The target is a ricin B lectin domain-containing protein from Xylariales.

Target sequence: MSYSADSLNGATVNFLNYGTGTALDLTAGNPANGTPLIGYQFHGGANQQWRLERADDSPVWPSWKIRSVQTGTYLDLAGGGSANGTQVQGWQGAATNNQLWRLVSADPSGRVVMIQNIGTATYVDLYNGNPANLTKITGWAGKVEDKNPHQLWRVQFVN

Starting minibinder: SIEEANEKTAKYAMSLLFNLDEVLEADEKGESKEKLDKKIKAFEEEFKSFKKFAEEAIEKYPSAKKMLEKIVKMWDEAAERIKKIKAKN

The two are predicted to dock like this:
């Protein structure tokens, strides 16, 4: 199945790191602003479920807000920082580039993506590609052609 | 308020992640026992502080008990990883 912007809008997904199989996880499902994102063993709970909300009308490069099913807070690049290691966190919805992302296809199927911040062009990164629970998720510089598994996420639809 | 408790919990999570990462990097890079022990102590002290906060928050806000117990368990697992690093060095 190819992913189009229309078919993805409103979809609920897991993001599973391509290199480790661990999930993009909102720590303990805490709704507080600043709650860090982590890599964590996949369990499919609501704090590992993300709703994709289309943020613009661009037919070529759609951008997304990515909302936690557990909390209703959004994937947010802390302070819109461009530095490697900038925390990725949960934050209440706001009109800010910090919460705007592109899903950049990294394979022909479109099922493996990089998650790029619109404002900084940096990517959601599993720190050091570490498969252990409580591995921090940060913004980090990258390129699609590098195929860096730290920045590759398999999109898995939640029924 | 519960909101303030959740905010403090998030701040502890940021600090504990930082301290955990400091220990893991020090161990990977083969830093001196003195430097590694200092970073382990920083994690252990922060986790002790978090556990005390969590106990108080559960007493004050019983509805947060399940969430806070899960969070403490998550960090207990991280603490066990750090104990293994400490024991082998």
């Amino acid at each position: 199945m190819s992913y189009s912007a229309d078919s993805l809008n409103g979809a609920t997904v897991n993001f599973l790191n391509y290199g480790t199989g661990t999930a993009l996880d909102l720590t303990a499902g805490n709704p507080a602003n600043g709650t860090p994102l982590i890599g964590y063993q996949f369990h499919g709970g609501a704090n590992q479920q993300w709703r994709l909300e289309r943020a613009d009308d661009s037919p070529v490069w759609p951008s997304w807000k990515i909302r936690s099913v557990q909390t209703g807070t959004y994937l947010d690049l802390a302070g819109g920082g461009s530095a490697n290691g900038t925390q990725v966190q949960g934050w209440q919805g706001a009109a800010t580039n910090n919460q705007l992302w592109r899903l950049v296809s990294a394979d022909p199927s479109g099922r493996v993506v990089m998650i790029q911040n619109i404002g900084t062009a940096t990517y959601v990164d599993l720190y050091n590609g570490n498969p252990a629970n409580l591995t921090k998720i940060t913004g980090w510089a990258g390129k699609v052609e590098d195929k860096n598994p730290h920045q590759l996420w398999r999109v898995q639809f939640v029924n | 308020s519960i909101e303030e408790a959740n905010e403090k919990t998030a701040k502890y999570a940021m600090s504990l992640l930082f301290n955990l990462d400091e220990v893991l990097e020090a161990d990977e890079k083969g830093e001196s026992k003195e430097k590694l022990d200092k970073k382990i102590k920083a994690f252990e002290e922060e986790f002790k502080s978090f556990k005390k906060f969590a106990e108080e928050a559960i007493e004050k806000y019983p509805s947060a008990k399940k969430m806070l117990e899960k969070i403490v368990k998550m960090w207990d697992e991280a603490a066990e990883r750090i104990k293994k690093i400490k024991a082998k060095n």

All structures and binding changes described here came from a model's predictions for each variant, and none were measured.

The first mutant, binder L17->R/R81->G, came out far behind the starting design in the prediction, with no reliable placement on the target. L17, in helix 1, had rested against target P36, I38 and L134, while R81, in helix 3, had hydrogen-bonded to the backbone of target N133. A charge probably suited that nonpolar patch poorly, although glycine also removed a bonding side chain and may have weakened the helix.

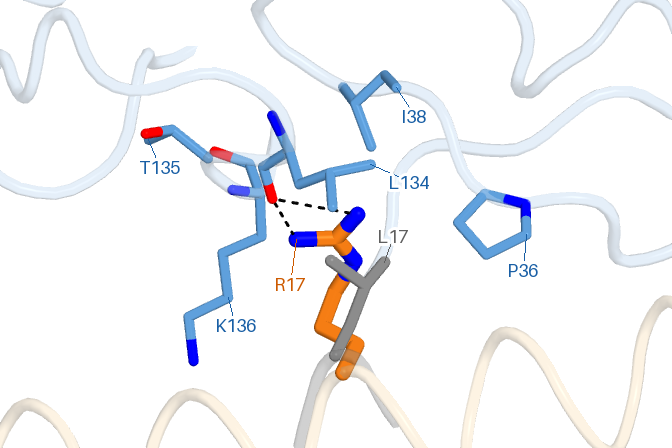
L17->R beside target P36, I38 and L134, with the old side chain gray, the new one orange and target residues blue. Each close-up shows one of several predicted models, with close polar atoms joined by dashes; some don't hold up in repeat predictions, and the text doesn't count them.

E25->L/A78->Y was predicted to bind much worse, and its position on the target was also uncertain. Leucine could not replace the hydrogen bond from E25 in helix 1 to target Y127. A78 in helix 3 had only grazed target L134, but tyrosine may have needed more room than was available.

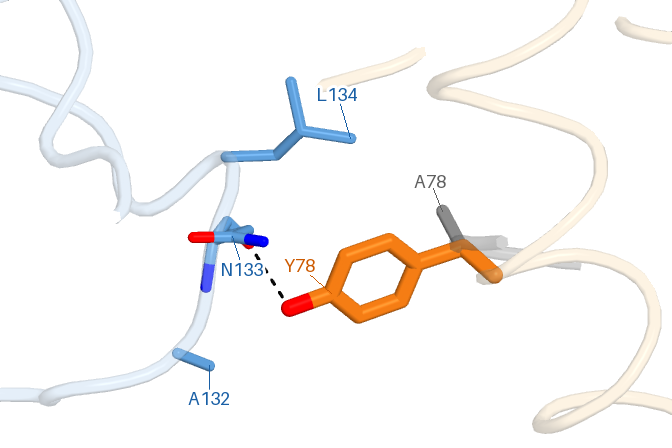
A78->Y near target A132, N133 and L134.

With N6->L/M74->F, predicted affinity fell. Position 6, early in helix 1, lost its main-chain hydrogen bond to target N30. In helix 3, F74 reached target T27, A28, I38 and L134 in addition to Y40, which methionine had already met. Binder T9 and E77 gained hydrogen bonds, but M14 left target P36. The broader contact around the ring did not make for a better design.

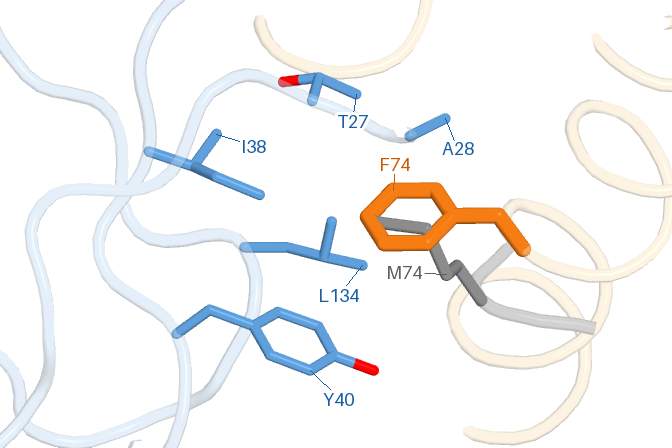
M74->F among target T27, A28, I38, Y40 and L134.

L20->V was expected to be a weaker binder. The leucine in helix 1 had brushed target L134, and the shorter valine made no lasting contact. That small loss may have mattered, as may valine's lower preference for helices.

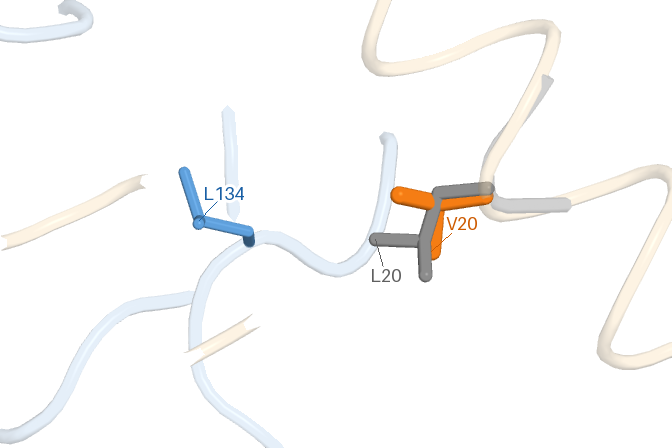
L20->V next to target L134.

Predicted affinity was lower for N6->Q/R81->K. Q6 kept the bond to target N30 and added contact with P31, whereas K81 only skimmed target A132 and N133. Lysine retained the charge but not arginine's hydrogen bond, a plausible cause of the decline.

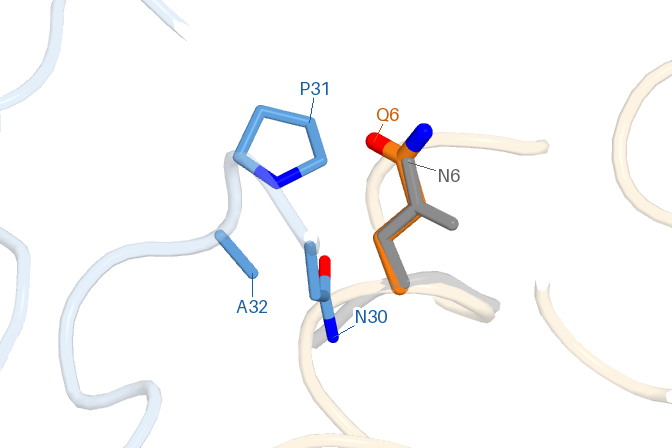
N6->Q beside target N30, P31 and A32.

E25->D/W75->F came out ahead in the prediction and became the reference, the design on which later mutants were built and against which they were judged. The shorter D25 lost the bond to target Y127, while F75 in helix 3 still lay against target L134. Binder M67 and K70 gained contacts with target N30 and A28, respectively. The smaller ring may have let helix 3 settle closer, though neither mutation was tried alone.

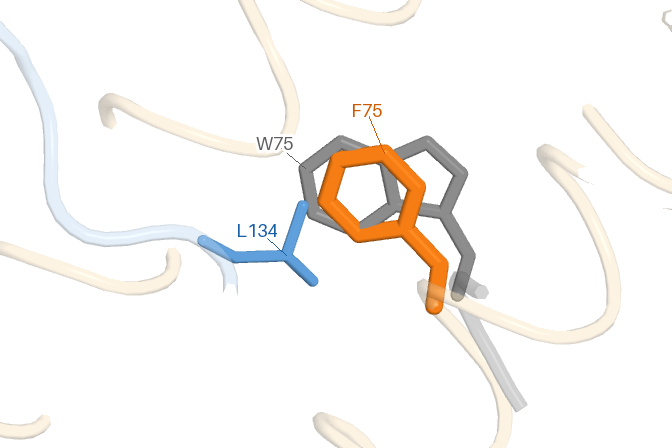
W75->F against target L134.

N6->H/R81->L was predicted to bind worse than this reference. Like glutamine, H6 kept the bond to target N30 and reached P31. L81 had no polar group to offer the backbone of target N133 and lost steady contact, again suggesting that the arginine was useful.

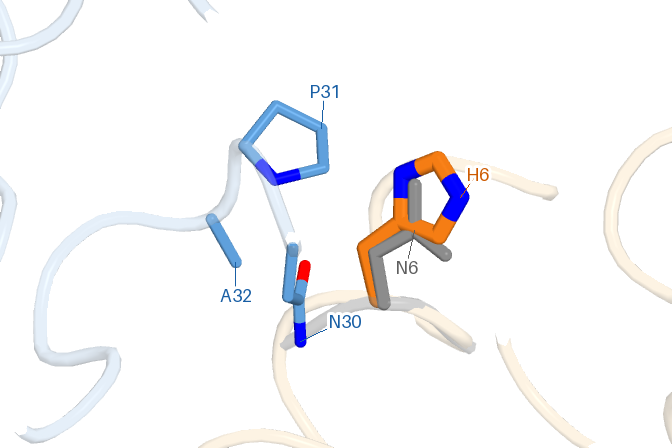
N6->H beside target N30, P31 and A32.

Predicted affinity dropped sharply with L24->K/D25->K. Both helix 1 lysines made only glancing contacts, K24 with target N130 and A132, and K25 with Y127. Binder R81 also lost its bond to target N133. Added positive charge near target K136 may have been unfavorable, but the contacts alone did not explain so large a fall.

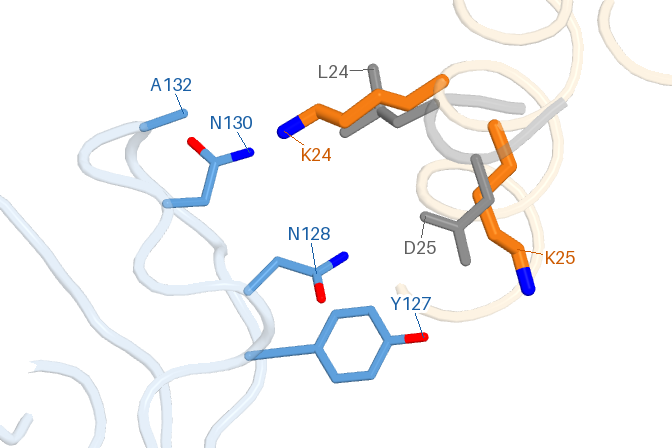
L24->K/D25->K near target Y127, N128, N130 and A132.

T9->V left predicted affinity about the same, and the reference was kept. Both side chains sat in helix 1 at the fringe of target N30, so the hydroxyl seemed dispensable. Elsewhere, gains such as a bond from binder K70 to target N47 came with losses at target Q87 and L134.

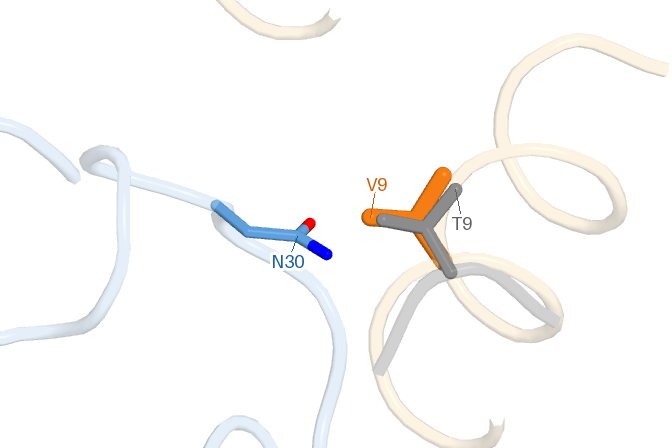
T9->V next to target N30.

A13->L was predicted to bind better and was carried forward. Alanine in helix 1 had met only target P36, whereas leucine spanned P36 and T27. Binder N6, T9 and L20 also gained contacts, although A10 left target T35. As a lone mutation, it suggested that this spot had unfilled room for a larger nonpolar side chain.

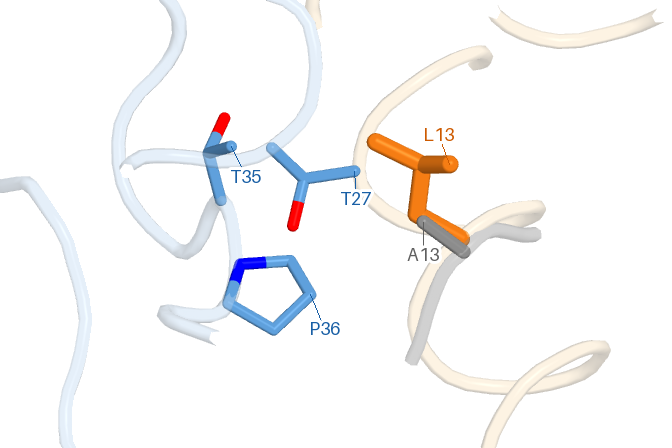
A13->L beside target T27, T35 and P36.

Predicted affinity rose again with M14->S/D21->A, which became the new reference. In helix 1, S14 exchanged methionine's contacts with target P36 and Q87 for a hydrogen bond to Q87. A21 gave up a salt bridge to target K136 but lay against both K136 and Y127. Binder D25 now bonded to Y127, and A10 returned to target T35. Smaller side chains may have let the helix sit closer, and an exposed salt bridge often contributes little because water competes for both charges.

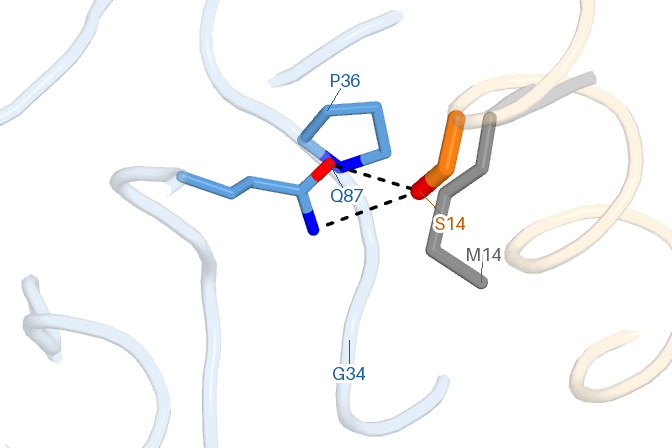
M14->S near target G34, P36 and Q87.

I71->M/A78->R came out behind in the prediction. In helix 3, M71 added target N30 to isoleucine's contact with A28. R78 leaned on target L134 and bonded to the backbone of N133, but binder R81 lost its own bond there. The new arginine thus appeared to replace an interaction rather than add one.

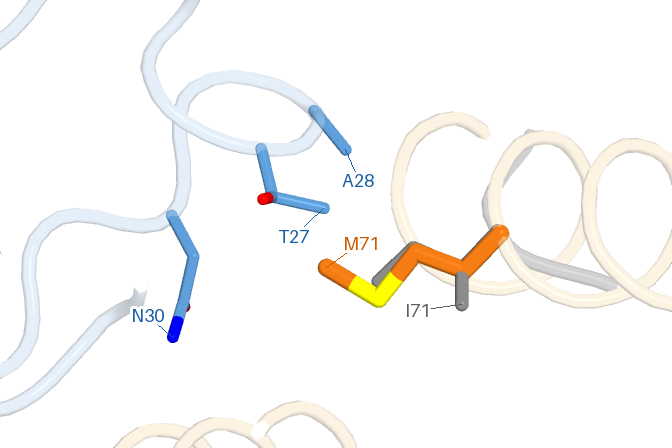
I71->M beside target T27, A28 and N30.

For N6->S/E7->R, the prediction showed little change, and the mutations were not retained. S6 kept the main-chain bond to target N30 and added bonds to N30 and the backbone of A32, while leaving P31. Position 7 touched target A32 with either charge. The extra bonds brought no net benefit, perhaps because this end of helix 1 was open to water.

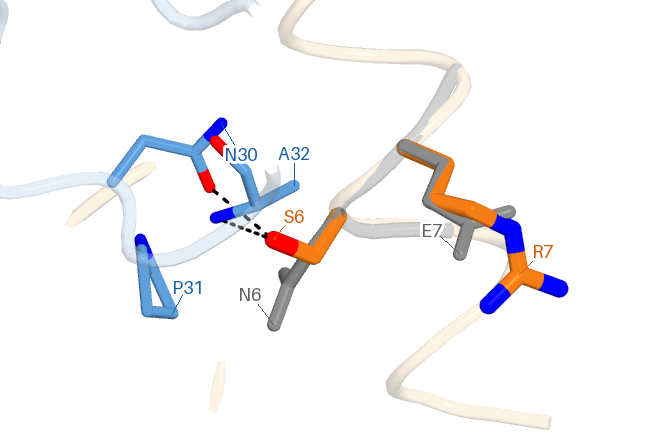
N6->S/E7->R along target N30, P31 and A32.

L13->R/M67->R was expected to be a far weaker binder, and the model could not dock it with confidence. L13 had covered target T27 and P36, and M67 in helix 3 had covered A28 and N30. Both uncharged contacts gave way to long, charged side chains, which were probably costly to bury there.

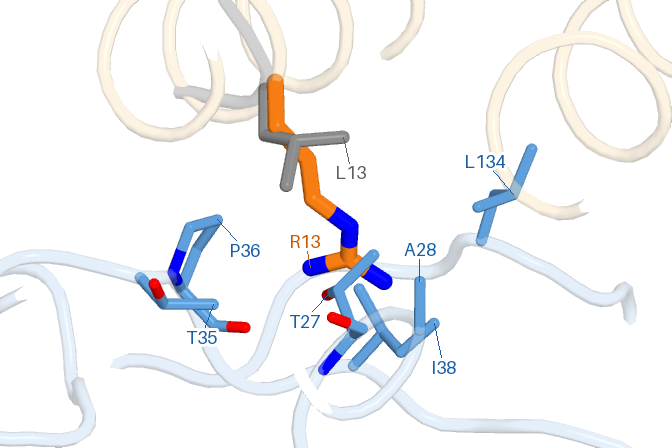
L13->R overlaid on the reference's pose, near target T27, A28, P36 and I38.

With I71->F alone, predicted affinity was much lower. The ring reached target T27 and N30 as well as A28, but binder M67 lost A28 and N6 lost target P31. The rigid, bulky group probably pushed its neighbors off this loop.

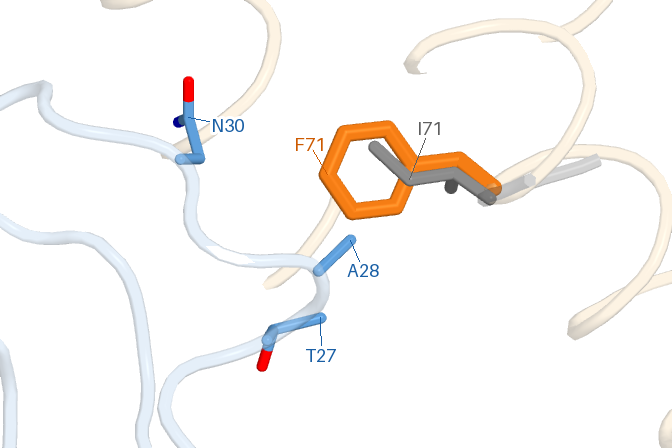
I71->F against target T27, A28 and N30.

A10->P/L13->E was predicted to bind worse. P10 extended alanine's contact with target T35 to A32 and G34, and E13 still met T27 and P36, but binder N6 lost both its bond to target N30 and its contact with P31. Proline may have distorted helix 1, and glutamate placed a charge where leucine had been favored.

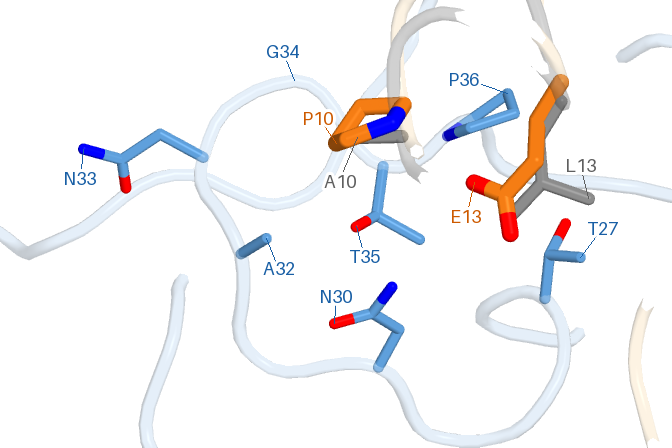
A10->P/L13->E along target T27, N30 and A32 to P36.

The best design overall carried A13->L/M14->S/D21->A/E25->D/W75->F. It came out far ahead of the start in the prediction, with a confidently modelled interface.

Final sequence: SIEEANEKTAKYLSSLLFNLAEVLDADEKGESKEKLDKKIKAFEEEFKSFKKFAEEAIEKYPSAKKMLEKIVKMFDEAAERIKKIKAKN

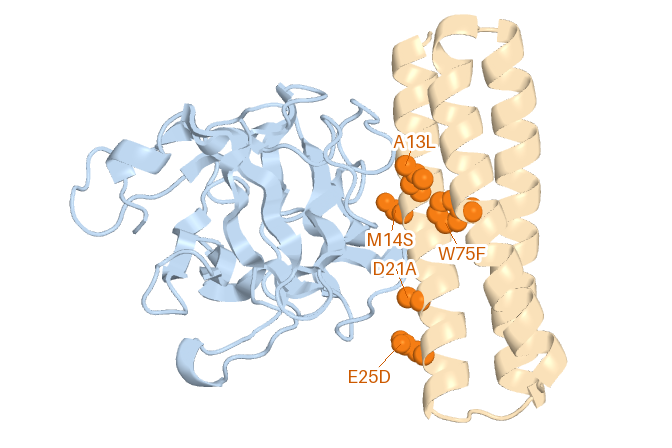
The final complex, with the target pale blue, the binder pale orange and side chains that differ from the start shown as orange spheres.

Overall, the predictions favored a nonpolar center of medium-sized side chains on helices 1 and 3. Binder L13 and L17 covered target T27, P36, I38 and L134, M74 and F75 lay over Y40 and L134, and M67 and I71 met the loop at A28 and N30. Around this center, they favored designs with small residues at binder positions 14 and 21, serine bonding to target Q87 and alanine against Y127 and K136. Further hydrogen bonds linked binder N6 to target N30, D25 to Y127 and N128, and R81 to the backbone of N133. Binder positions 6, 7 and 9 tolerated some change.

The predictions disfavored phenylalanine at binder position 71 and valine at 20. On the less certain evidence of paired mutations, they also argued against charges at 13, 17 and 67, lysines at 24 and 25, bulky residues at 78, phenylalanine at 74, proline at 10 and replacing R81. Extra contacts were often no gain when neighboring residues lost theirs.